# Side-chain swaps in a minibinder against a Bacillaceae C-type lectin domain

Target, from a C-type lectin domain-containing protein: MGIIPFCPRQLQPCEGEQCTERRAEIAVNNFDPVSGLAYLYTPQNISFENASTLCSNQGAFLASINELNQLAHMFTYTDGTGNVQRCPTLFWSTDLSGDPVIVRVMPCSGGNIEVITNFEDCLAHALCVFQ

Starting binder: GKHYNFQFELAPADPEKAKEYLRSLIEKYGDEVKEAVEAFIKFIERREKKGKEELIGIISLKDENGNLLDSKDVKEEN

This is the structural model for those sequences.
């Protein structure tokens, strides 16, 4: 049986106009004082295997679901009128069994994260956390 | 409230000099940076407790716009 890609959509309707800029800003920093987590963020779509390897090559670990929940707040910004805008972003993570999952931080529906387990042959961003 | 960010570089480094510098930032910038500094000190202490060979060798404090406010190199001299 051939594998047919089935992937969650990257662009979401609530995406704020400055989200590309915001993601770049997050990527040039590496410590979040709110969560207390040190991170490395690569804002590009890569495979789960490459995301895992990228993190281990840096002496870090792919962020867990809980760590993405703690870091999700970074994927917002306050616009010029004082309104908080969301930057929904897909990340690789793992479940408790170590199997790949996709996590959308700052989903348009609300809350910090949405865990997506039904997917096939997809790409997502990597966020690594330093121990 | 203002939001402060740290950028750091991992390297062989003196964790006591790093923590001393970080505490000095509270004196210089006041209570506005205190929570961020304390969070970063806890991160350094976690790495020490785990026996990591690379610690925090360069620390940069930035404001919410990304402007560099302060920095210190505490890498080992070897």
């Amino acid at each position: 049986m051939g594998i047919i890609p089935f992937c969650p959509r990257q662009l979401q309707p609530c995406e704020g106009e400055q989200c590309t800029e915001r993601r770049a800003e997050i990527a040039v920093n590496n410590f979040d004082p709110v969560s207390g987590l040190a991170y490395l963020y690569t804002p590009q779509n890569i495979s789960f295997e490459n995301a895992s390897t990228l993190c281990s090559n840096q002496g870090a670990f792919l962020a867990s679901i809980n760590e993405l929940n703690q870091l999700a707040h970074m994927f917002t910004y306050t616009d010029g009128t004082g309104n908080v805008q969301r930057c929904p972003t897909l990340f690789w993570s793992t479940d408790l069994s170590g199997d790949p999952v996709i996590v959308r931080v700052m989903p348009c529906s609300g809350g910090n994260i949405e865990v997506i387990t039904n997917f096939e042959d997809c790409l997502a961003h990597a966020l690594c956390v330093f121990q | 409230g203002k939001h402060y960010n740290f950028q750091f570089e991992l390297a062989p480094a003196d964790p006591e000099k790093a923590k001393e510098y970080l505490r000095s930032l509270i004196e210089k910038y006041g209570d506005e940076v205190k929570e961020a500094v304390e969070a970063f000190i806890k991160f350094i202490e976690r790495r020490e407790k785990k026996g990591k060979e690379e610690l925090i060798g360069i620390i940069s404090l930035k404001d919410e716009n990304g402007n560099l406010l302060d920095s210190k190199d505490v890498k080992e001299e070897n």

The target site consisted mainly of loop residues (Asn29, Asn30, Phe31, Pro33, Val34, Gly36, Phe130 and Gln131), with Val28 in a helix and Ala38 in a strand. The 78-residue binder faced it with strand 1 and helix 2. No design was made or assayed; all structures and binding effects were computed. Each design was compared with the template, the best sequence up to that point.

## Helix 2 and strand 2

F43L+K50L was expected to weaken the complex greatly. In helix 2, Phe43 had rested against target Phe31, Ala38 and Phe130, and Lys50 had hydrogen-bonded to target Gln131. The variant could not be placed reliably. Leucine offers neither a broad ring nor a polar tip, so either loss may have mattered.

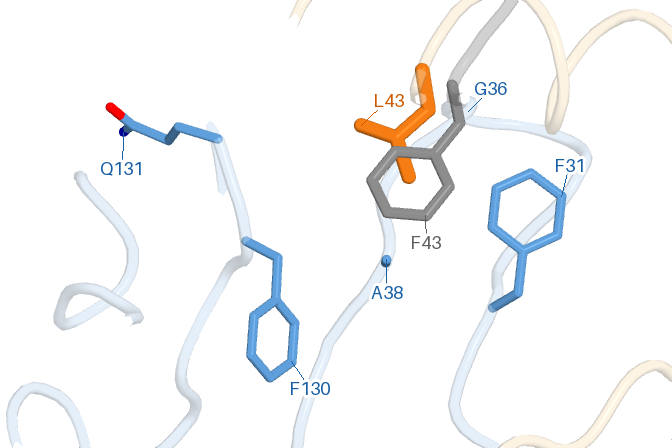
F43L near target Phe31, Ala38 and Phe130, with the old side chain gray, the new one orange and target residues blue, as in all close-ups. Each close-up shows one of several predicted models, with close polar atoms joined by dashes; the text counts only contacts that most of the models share.

For S60P+L61E, the prediction was sharply reduced binding. Neither strand 2 residue had touched the target consistently, yet the binding mode became uncertain. A proline and a new charge may have disturbed the binder's own sheet.

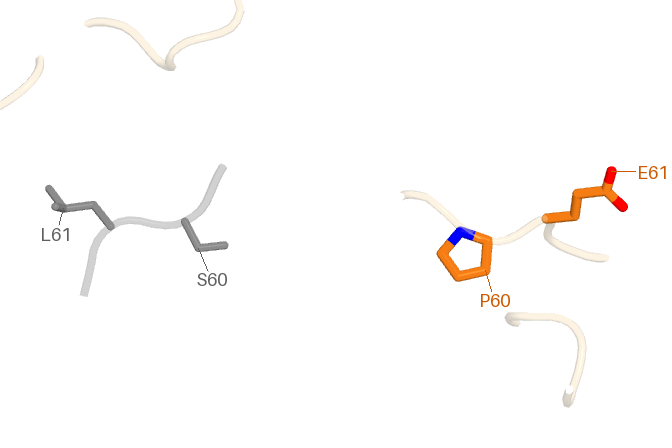
S60P+L61E laid onto the template's pose, with no target residue close enough to draw.

As a result of I56P, predicted affinity rose greatly. This strand 2 position made no stable target contact as isoleucine or proline, so contacts did not explain the gain. Proline may have stiffened a useful backbone shape. The design became the template.

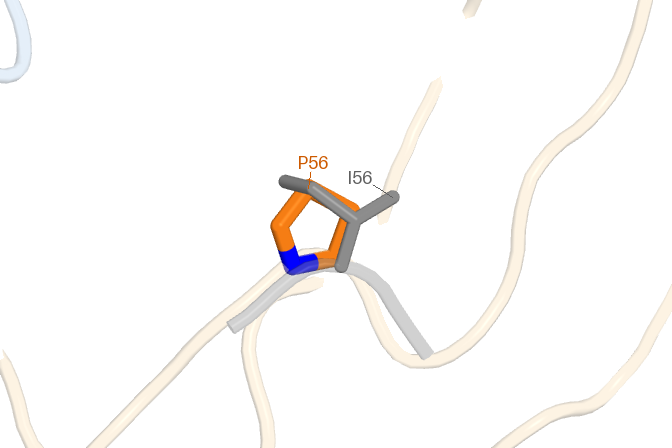
I56P, with no target residue close enough to draw.

## Strand 1 and its surroundings

The F6V+K62L variant was predicted to be better able to bind. In strand 1, Phe6 had lain against target Phe31, whereas valine only grazed Asn30 and Phe31. In strand 2, Lys62 had brushed target Val28 and Asn29, and leucine brushed only Asn29. Binder Gln7 gained a hydrogen bond to Asn29, suggesting a better-seated strand. Both swaps were carried forward.

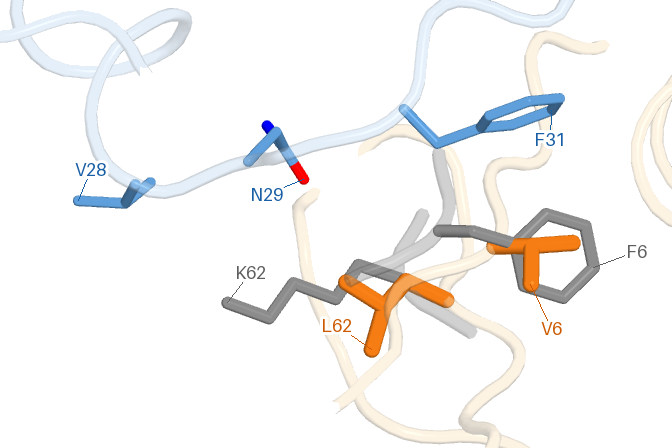
F6V+K62L near target Val28, Asn29 and Phe31.

V6F+K52L was expected to weaken the complex substantially. The restored ring met target Phe31 again, but binder Gln7 lost its bond to Asn29. Loop residue Lys52 had leaned on target Gln131, which leucine scarcely reached. Bulk at position 6 may have hindered the Gln7 bond, although the Lys52 swap could also have caused the decline.

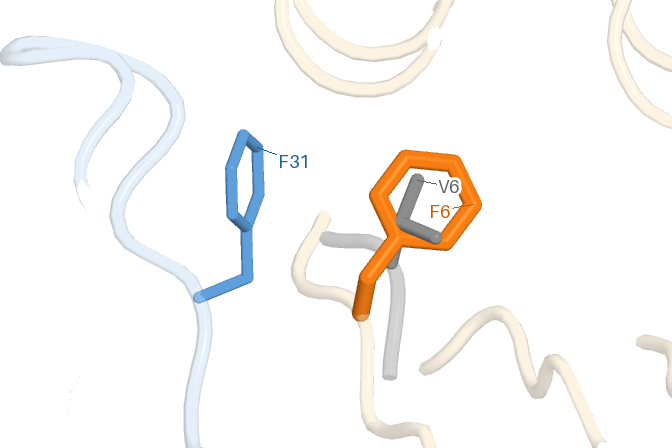
V6F beside target Phe31.

For V6I, the prediction was essentially unchanged binding. Isoleucine, like valine, only skimmed target Asn30 and Phe31. Both are beta-branched and favor strands, which may have made them interchangeable. The template kept valine.

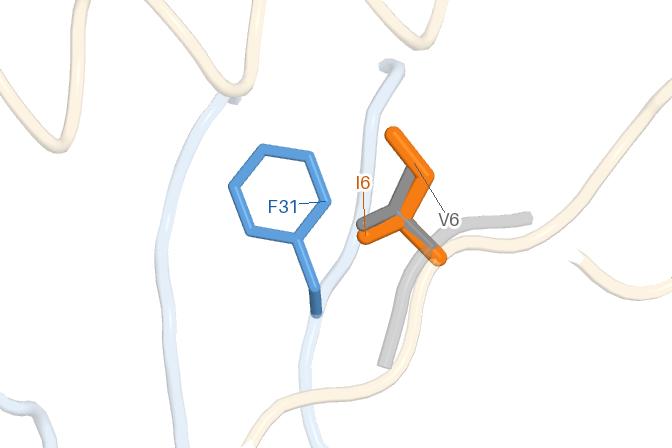
V6I beside target Phe31.

With Y4S+E20A, computed affinity increased. Loop position 4 touched target Pro33 lightly before and after, and position 20, in helix 1, had no lasting target contact. Binder His3, however, now settled against Pro33. Removing the neighboring tyrosine may have let it approach, though neither swap was tried alone. Both entered the template.

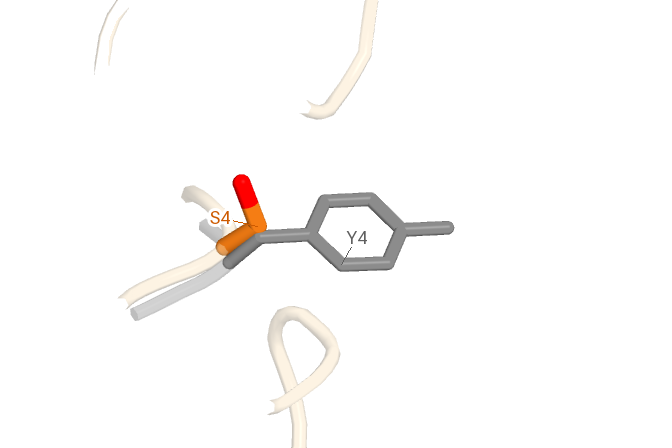
Y4S, with no target residue close enough to draw.

The Q7E+L62A variant was modelled as far less able to bind. Gln7 had hydrogen-bonded to target Asn29 and the Val28 backbone, while glutamate merely brushed these residues and Asn30. Glutamate lacks the amide's hydrogen-bond donor, a plausible cause. Alanine also gave up the light contact of Leu62 with Asn29, and binder His3 left Pro33.

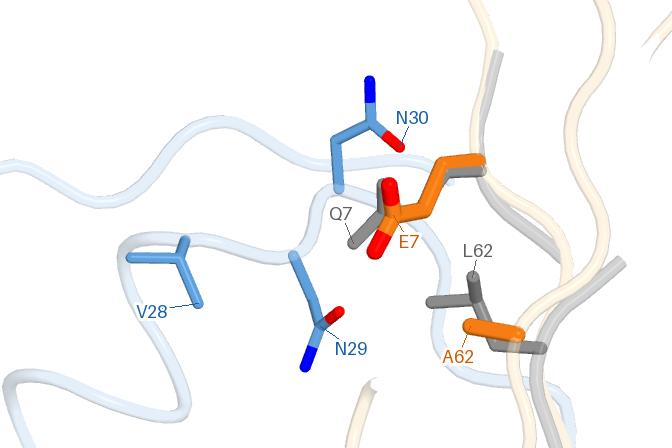
Q7E+L62A near target Val28, Asn29 and Asn30.

## Contacts along the Asn29–Gly36 stretch and near Gln131

F8L+R46M was expected to leave the complex much weaker. Phe8, in strand 1, had made a backbone hydrogen bond to target Asn30 and nestled against Asn30 and Ala38. Arg46, in helix 2, had bonded to the target Gly36 backbone, which methionine's side chain cannot do in the same way. No dependable pose emerged, and the effects could not be separated.

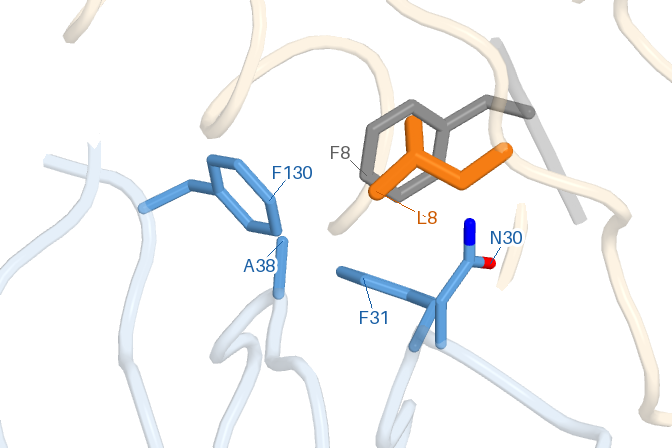
F8L laid onto the template's pose, near target Asn30, Phe31, Ala38 and Phe130.

H3Y+K50S was predicted to make little difference to binding. The contact of His3 with target Pro33 and the bond from Lys50 to target Gln131 both vanished without replacement. Both therefore appeared dispensable, pointing to Phe43 as the likelier loss in F43L+K50L. The template was retained.

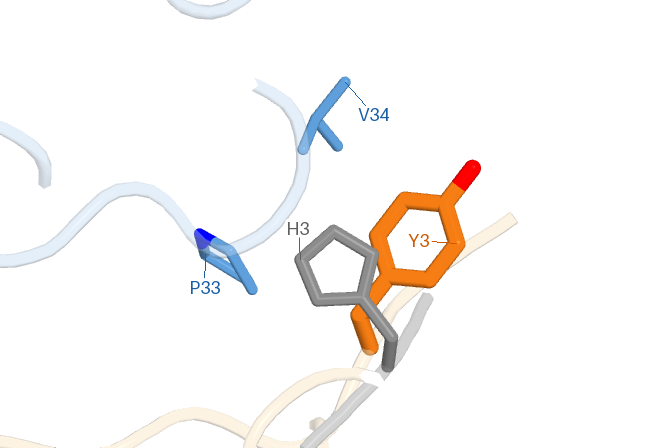
H3Y near target Pro33 and Val34.

As a result of N5W+A39M, predicted affinity fell steeply. Asn5, in strand 1, had bonded to the target Phe31 backbone and lain against Pro33; tryptophan rested on Asn29 instead. Met39, in helix 2, kept alanine's contacts with Phe31 and Pro33. Binder Phe8 gained contact with Phe31, while His3 lost Pro33. The missing backbone bond or crowding by the larger side chains could have been responsible.

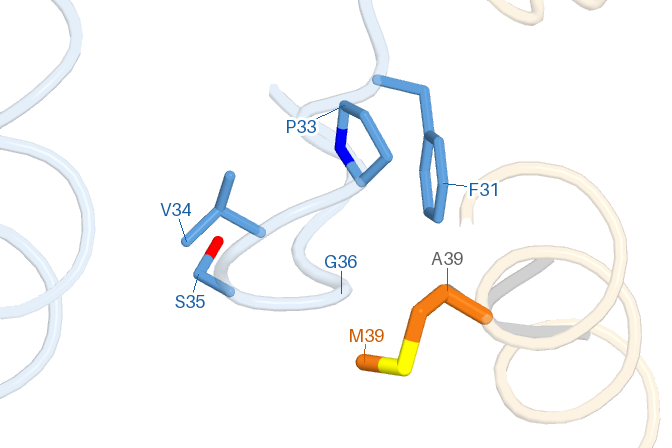
A39M near target Phe31, Pro33, Val34, Ser35 and Gly36.

## Helix 2 against target Phe31

The F40I variant was predicted to be much less able to bind. Phe40 had pressed against target Phe31, and with isoleucine no trustworthy placement was found. This lone swap suggested that hydrophobicity was insufficient without the ring's size or shape.

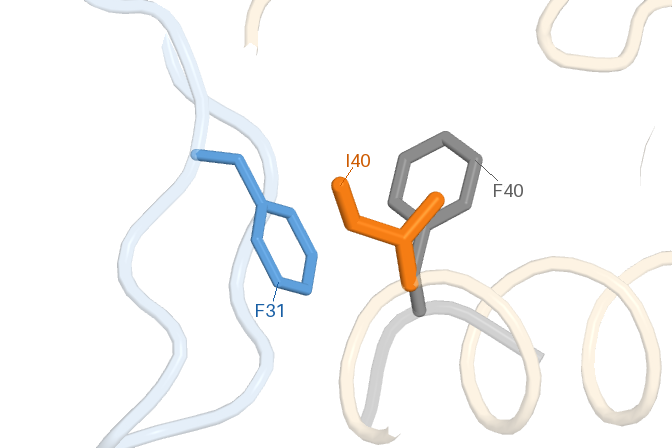
F40I beside target Phe31.

F40D was expected to weaken the complex severely. Aspartate replaced the ring facing target Phe31 with a short, charged group, and the pose was again unresolved. Both swaps were consistent with a need for aromatic packing here, whether against the target or within the binder.

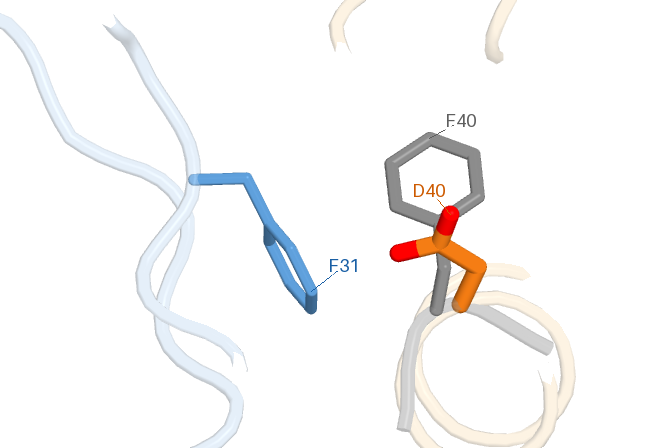
F40D laid onto the template's pose, beside target Phe31.

For S4R+F43Y, the prediction was greatly reduced binding. Tyr43 kept target Phe31 and Ala38 but exchanged packing on Phe130 for a hydrogen bond to its backbone, and binder Lys50 gained a bond to the Gln131 backbone. Arg4 lost serine's faint contact with Pro33, while the His3–Pro33 contact and Gln7–Asn29 bond disappeared. The new bonds apparently did not offset these losses, which either swap might have caused.

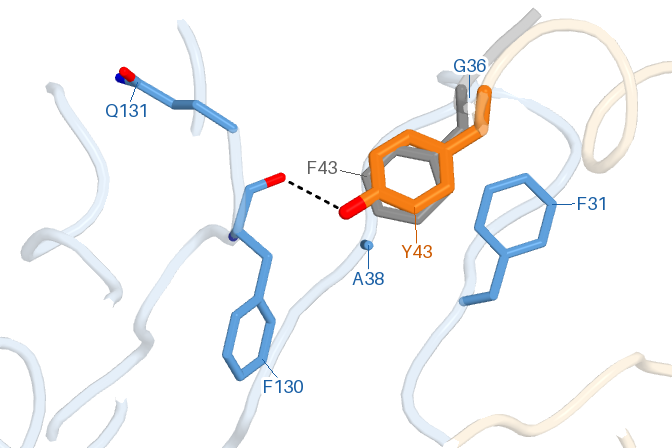
F43Y near target Phe31, Gly36, Ala38, Phe130 and Gln131.

## Polar residues in and around strand 1 and helix 2

With Q7E+R47I, computed affinity dropped sharply. Gln7 had bonded to target Val28 and Asn29, whereas Arg47, in helix 2, had only grazed Phe130 and Gln131. The variant had no well-defined pose. Both designs carrying Glu7 fared poorly, implicating the lost amide, although Q7E was never tried alone.

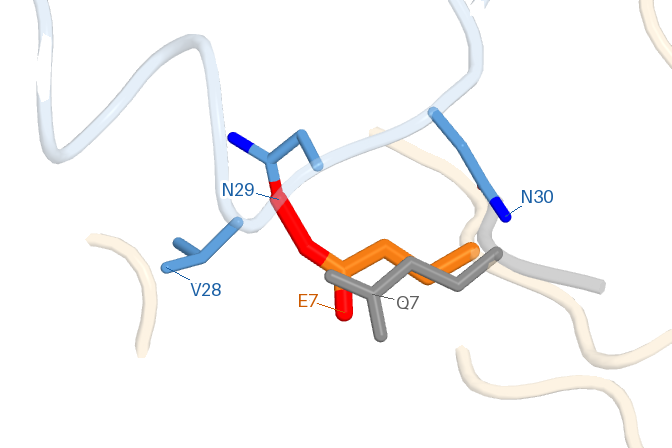
Q7E near target Val28, Asn29 and Asn30.

The K2L+N5Q variant was predicted to be less able to bind. Loop position 2 had no regular target contact in either form. Gln5 bonded to target Asn29 in place of asparagine's Phe31 backbone bond and Pro33 contact, and binder His3 also left Pro33. As with tryptophan, a longer side chain seemed to miss the spot that asparagine reached.

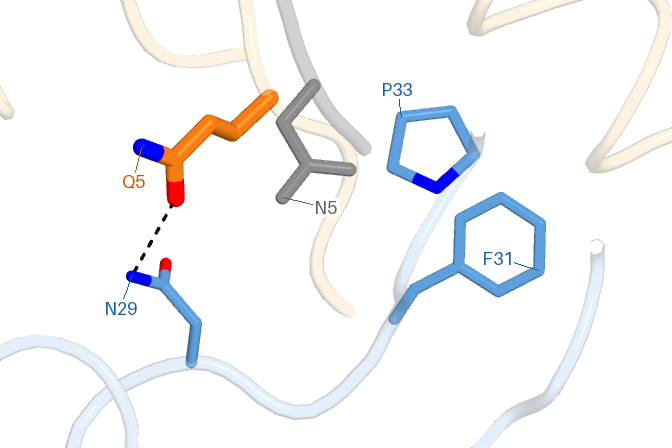
N5Q near target Asn29, Phe31 and Pro33.

## The resulting interface

The best design carried Y4S+F6V+E20A+I56P+K62L. It was predicted to bind far better than the starting binder, with a confidently modelled interface.

Its sequence: GKHSNVQFELAPADPEKAKAYLRSLIEKYGDEVKEAVEAFIKFIERREKKGKEELPGIISLLDENGNLLDSKDVKEEN

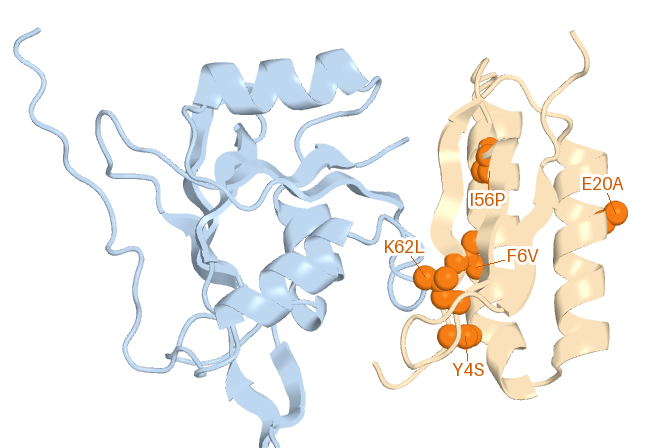
The whole final complex, with the target pale blue, the binder pale orange and side chains differing from the start as orange spheres.

The predictions favored a nonpolar helix face over target Phe31, with phenylalanine at binder position 40 and probably 43. Ala36 and Ala39 lay against target Pro33, and Leu10 against Phe130. Along strand 1, they favored Asn5 bonding to the Phe31 backbone, Gln7 to Val28 and Asn29, and Phe8 meeting Asn30 and Ala38, with valine or isoleucine at position 6. Pro56 helped without a stable target contact. Arg46 and Lys52 contacted target Gly36 and Gln131, respectively, but their value was not isolated, while His3 and Lys50 appeared replaceable.

The clearest swaps to avoid were isoleucine and aspartate at position 40. On evidence from paired swaps, the predictions also disfavored glutamate at 7, larger residues at 5, leucine or tyrosine at 43, and proline with glutamate at 60 and 61.